# Mutational analysis of a nanobody against an FMN reductase-like protein

The target is an NADPH-dependent FMN reductase-like domain-containing protein from Actinomycetota, and the sequence used may cover just one domain. The site combines one face of a helix with neighboring loops.

Target sequence: MSATLLIVHHTPSPHCHEMFEAVLAGATAPDIEGVEVLRRPALTVSPAEMLAADGYLLGTPANLGYISGALKHAFDCAYYQLLDATKGRPFGVYLHGNEGTEGAERALAGITGGLGWQRAADTVVVSGKPTKADLEACWNLGATVAATLMD

The binder is a 124-residue nanobody (VHH) with this starting sequence: EVQLVESGGGLVQPGGSLRLSCAASGFFSGGVYFIGWVRRAPGKGEELVARILLNVGYTSYADSVKGRFTISADISKNTAYLQMNSLRVEDTAVYYCAKYRLRSSKDDEEYYYWGQGTLVTVSS

Numbering is sequential along each chain and follows no antibody scheme. All structures are modeled, so every effect on binding is a prediction rather than a measurement.

The target's helix presents E136, W139, N140, A143, T144, A147 and T148, while its loops supply A29 through I32, A120, A121 and M150. In the starting design, which is the first lead, CDR1 residue V32 rests on target N140. In CDR2, V56 lies against target T144, A147 and T148, and Y58 against target M150. In CDR3, L102 contacts target D31, I32 and W139, R103 forms a salt bridge and a backbone hydrogen bond with target D31, and K106 touches target P30. Binder E110 sits near the like-charged target D31.

## 1. G30→N

G30→N in CDR1 is predicted to be neutral. The glycine only grazes target N140, and the asparagine finds no lasting contact despite its ability to form hydrogen bonds. The starting design remains the current lead.

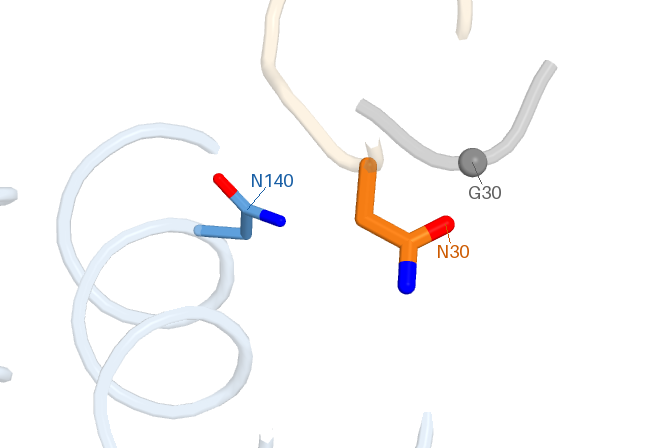
G30→N near target N140, with the old binder laid onto the new pose; close-ups show the old side chain in gray, the new one in orange and target residues in blue. In every panel, a dashed line is a polar contact in that particular model; the text goes by what most predictions agree on, which may be fewer bonds.

## 2. R51→M

R51→M in CDR2 is predicted to be strongly deleterious and is dropped. The arginine makes only marginal contact with target D31, yet with methionine the nanobody cannot be placed reliably. That contact hardly explains so large an effect. The arginine may supply useful positive charge near the aspartate or support the nanobody's own loops.

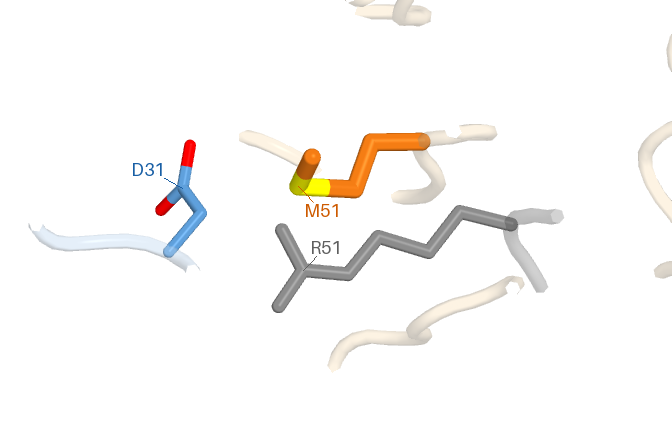
R51→M beside target D31.

## 3. L53→D + R103→H

With L53→D + R103→H, the nanobody is predicted to bind far worse, and the current lead stands. L53 in CDR2 lightly touches target A147 and M150, while R103 holds target D31; the variant has no dependable binding pose. A carboxylate beside a nonpolar patch and a mostly uncharged histidine in place of a salt-bridging arginine are both plausible causes.

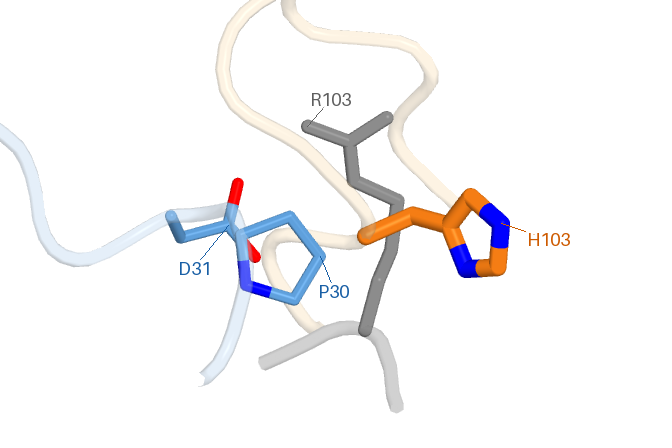
R103→H with target P30 and D31, the variant laid onto the earlier design's pose.

## 4. Y100→K

Y100→K in CDR3 is predicted to be beneficial. The tyrosine has no stable contact, whereas the lysine forms a salt bridge with target D31. The added charge pairing appears to outweigh the loss of contact between binder L102 and target W139. This variant becomes the current lead.

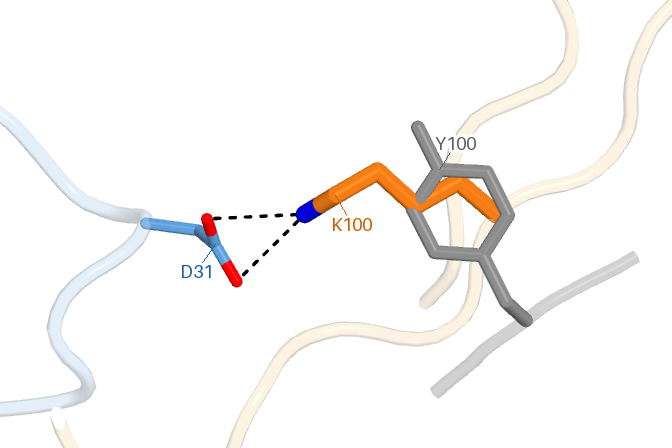
Y100→K beside target D31.

## 5. Y58→R + R103→Y + S104→A

The combination Y58→R + R103→Y + S104→A is predicted to be strongly deleterious and is discarded. In the current lead, Y58 lies on target M150, R103 pairs with target D31, and S104 skims target P30 and W139. The variant's placement is too uncertain to assign new contacts. As in variant 3, losing R103 is a likely contributor, but the other mutations may also matter.

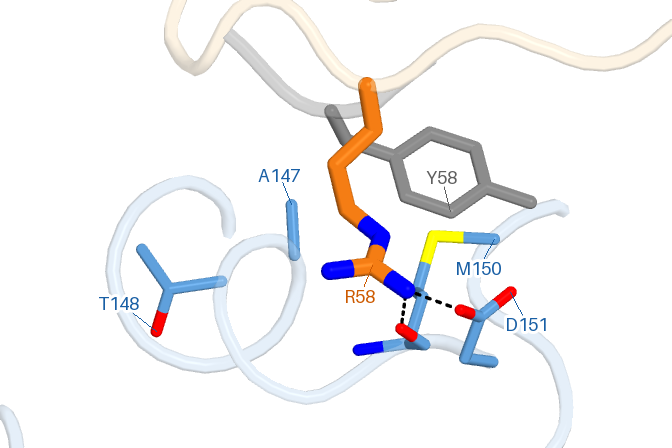
Y58→R with target A147, T148, M150 and D151.

## 6. L102→I + S104→R + Y111→S

The CDR3 variant L102→I + S104→R + Y111→S is predicted to bind better. I102 keeps the leucine's contacts with target D31 and I32 and adds W139. R104 lies against that same tryptophan, which the serine scarcely reached, and its long, cationic side chain is a reasonable match for an aromatic ring. Binder position 111 has no persistent contact before or after.

Packing also changes elsewhere. Binder F34 gains target A147 and M150, and binder L53 gains T144, while binder V56 leaves A147 and T148 and binder Y58 leaves M150. The benefit cannot be assigned to one mutation, and all three enter the current lead.

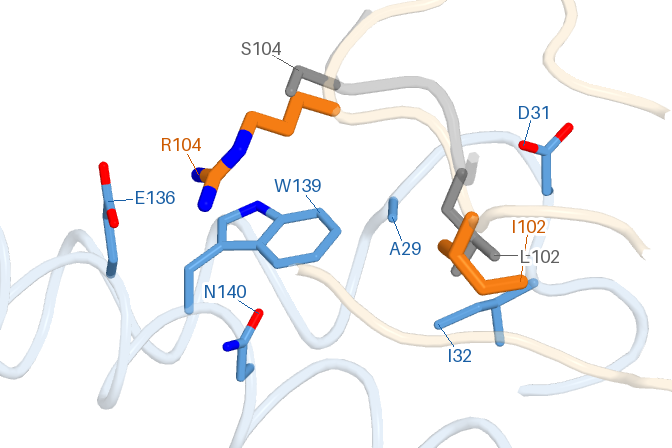
L102→I + S104→R among target A29, D31, I32, E136, W139 and N140.

## 7. G30→S

Predicted binding is essentially unchanged by G30→S. Neither glycine nor serine engages the target consistently, which again suggests that this CDR1 position contributes little. The current lead keeps its glycine.

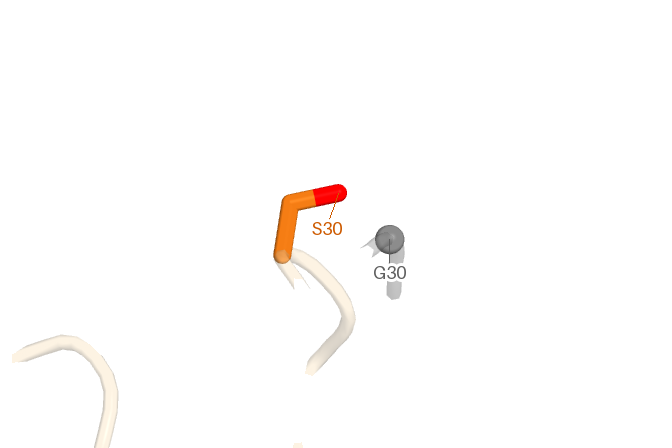
G30→S, with no target residue close enough to draw.

## 8. G31→D + Y58→H + K100→R

Together, G31→D + Y58→H + K100→R are predicted to be neutral and are not retained. Binder position 31 loses a faint contact with target N140. H58 stays against target T148 but lacks the hydrogen bond that Y58 now makes to that residue's backbone. R100 trades the lysine's salt bridge to target D31 for one to target E33, and bonds to the backbone of target D31. Binder G30 and R104 also gain hydrogen bonds to target N140, so gains and losses may cancel.

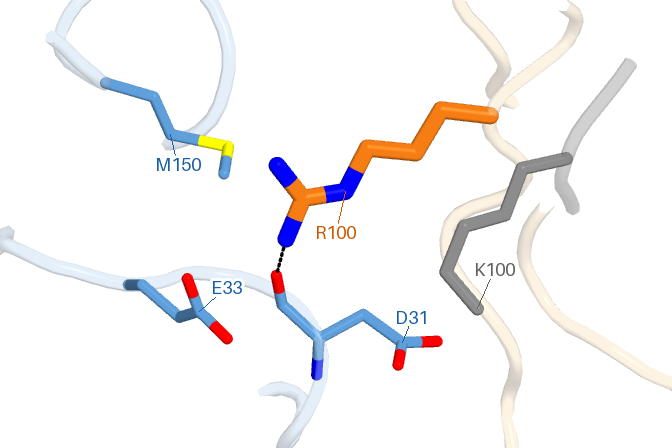
K100→R with target D31, E33 and M150.

## 9. Y58→H

On its own, Y58→H is predicted to be neutral. Histidine preserves the packing against target T148 without the hydrogen bond to its backbone. That bond therefore seems dispensable, at least while a ring occupies the position. The current lead is unchanged.

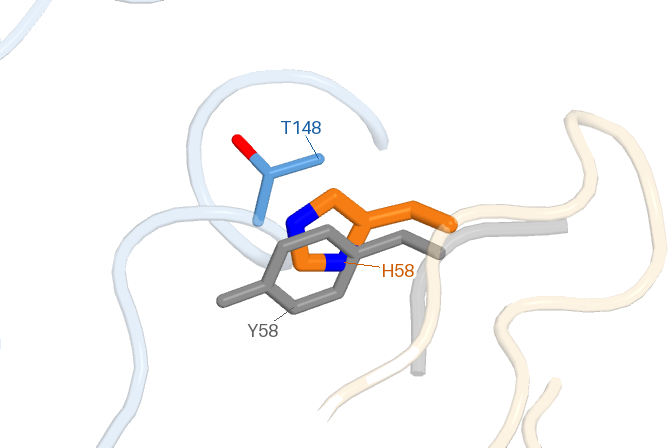
Y58→H beside target T148.

## 10. Y58→S + R104→P

Y58→S + R104→P is predicted to be deleterious and is set aside. S58 still touches target T148 but makes no bond to its backbone. P104 only brushes target P30 and W139, where the arginine lay against the tryptophan, and binder V56 loses target A121. Since variant 9 tolerates the missing hydrogen bond, likelier causes are reduced coverage of the tryptophan, proline's constraint on CDR3, or loss of the ring at binder position 58.

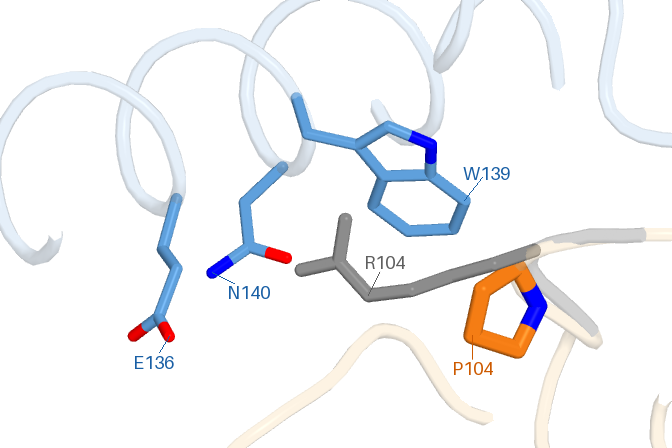
R104→P with target E136, W139 and N140.

## 11. I52→L

The I52→L variant is predicted to bind about as well as the current lead and does not replace it. Neither side chain at this CDR2 position makes sustained contact with the target, consistent with little effect from exchanging similar hydrophobic residues.

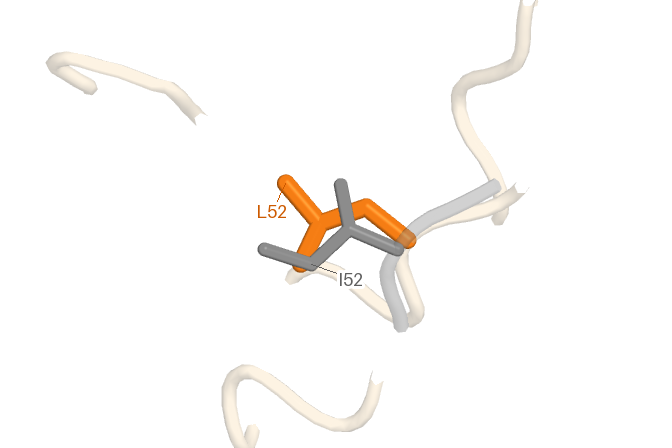
I52→L, with no target residue near enough to be shown.

## 12. G31→D + V56→L

Far worse binding is predicted for G31→D + V56→L, and neither mutation is kept. Binder position 31 again loses its slight contact with target N140. V56 sits against target A121 and T144, but the longer leucine holds neither. Binder V32 also loses target A143, although binder R104 gains a hydrogen bond to N140. Because G31→D also occurs in the neutral variant 8, a poor fit of leucine is the likelier explanation, though it is not tested alone.

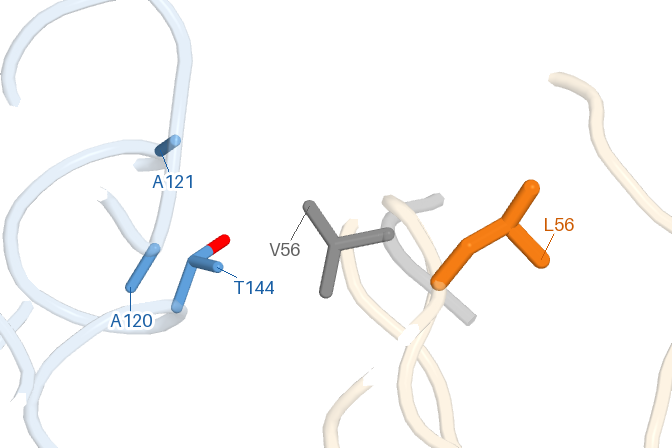
V56→L with target A120, A121 and T144.

## 13. K100→S + K106→Y

K100→S + K106→Y in CDR3 is predicted to bind worse, leaving the current lead in place. S100 loses the salt bridge to target D31, while Y106 contacts target P30 as the lysine did. The pose shifts, reversing the packing changes at binder F34, L53, V56 and Y58 seen in variant 6. A cost from removing the charge at binder position 100 would agree with variant 4, but the tyrosine may share responsibility.

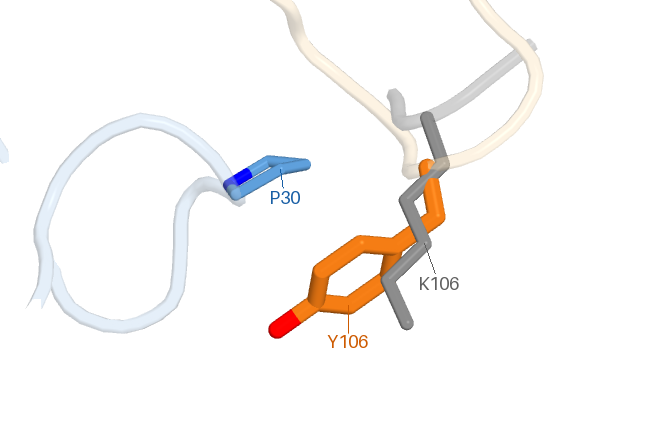
K106→Y beside target P30.

## 14. I102→L + K106→G

The pair I102→L + K106→G is predicted to be beneficial and is carried into the current lead. The restored leucine contacts only target I32, where isoleucine also reached D31 and W139. G106 gives up the contact with target P30, and binder V32 loses target A143. These losses do not explain the improvement. Glycine may let CDR3 adopt a less strained conformation, but the two mutations are not separated.

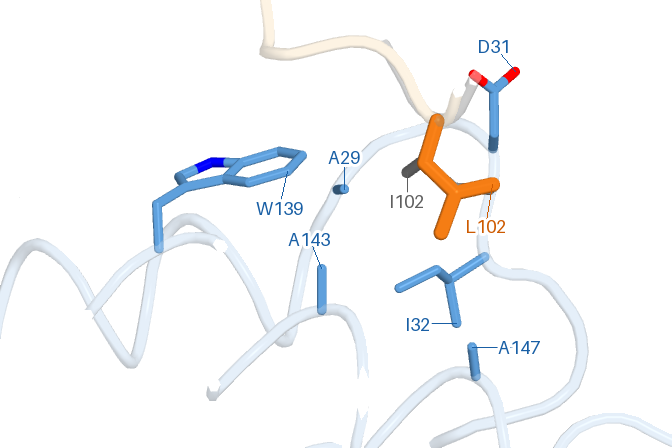
I102→L among target A29, D31, I32, W139, A143 and A147.

## 15. V56→Y + R103→Y

V56→Y + R103→Y is predicted to be strongly deleterious and is rejected. Y56 keeps the valine's contacts with target A121 and T144 and adds A120. Y103 retains the backbone hydrogen bond to target D31 and touches P30, but loses the salt bridge and packing with the aspartate. The missing charge, extra bulk at binder position 56, or both could account for the result.

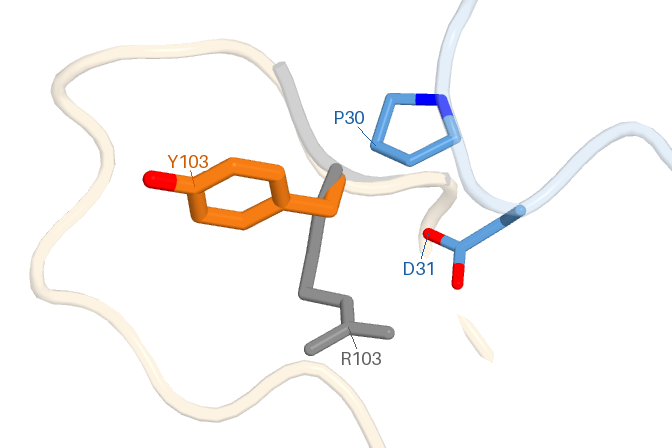
R103→Y with target P30 and D31.

## Final design and target preferences

Variant 14 is the best design overall. It has a confidently modeled interface and is predicted to bind far better than the start. Its net mutations are Y100→K + S104→R + K106→G + Y111→S, all in CDR3, with position 102 back at leucine.

Final sequence: EVQLVESGGGLVQPGGSLRLSCAASGFFSGGVYFIGWVRRAPGKGEELVARILLNVGYTSYADSVKGRFTISADISKNTAYLQMNSLRVEDTAVYYCAKKRLRRSGDDEESYYWGQGTLVTVSS

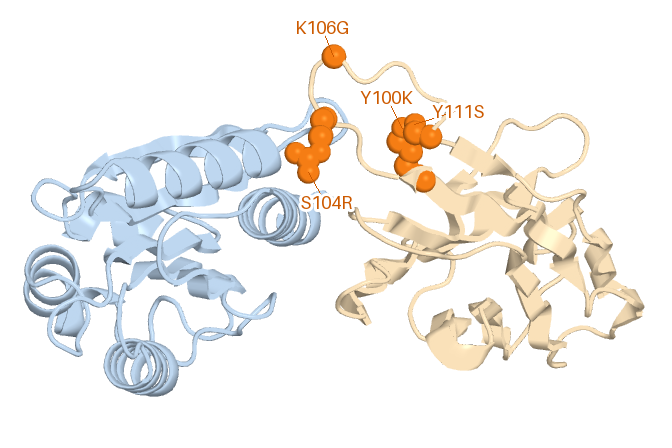
The whole final complex, with the target in pale blue, the binder in pale orange and side chains that differ from the start as orange spheres.

The predictions favor positive charge around target D31, which forms salt bridges with binder K100 and R103. Lysine at position 100 is the only benefit isolated by a single mutation, and arginine there is tolerated in one combination. Replacing the nearby binder R51 with methionine is strongly deleterious in the models, as is every variant lacking R103, although each of those carries other mutations. Elsewhere in CDR3, the favored designs place leucine or isoleucine at 102 against target I32 and arginine at 104 against target W139. The best also has glycine at 106 and needs no contact from it.

Along the helix and adjacent loops, the predictions favor mostly nonpolar packing: binder V32 on target N140, F34 on target A147 and M150, L53 on target T144 and A147, and a compact V56 on target A121 and T144. Binder N55 adds a hydrogen bond to target T144, and either tyrosine or histidine at binder position 58 suits target T148. The tested changes at binder positions 30 and 52 offer no predicted gain. The main thing to avoid is removing positive charge near target D31; on the weaker evidence of combined mutations, the predictions also disfavor a binder with aspartate at 53, a larger residue at 56 or proline at 104.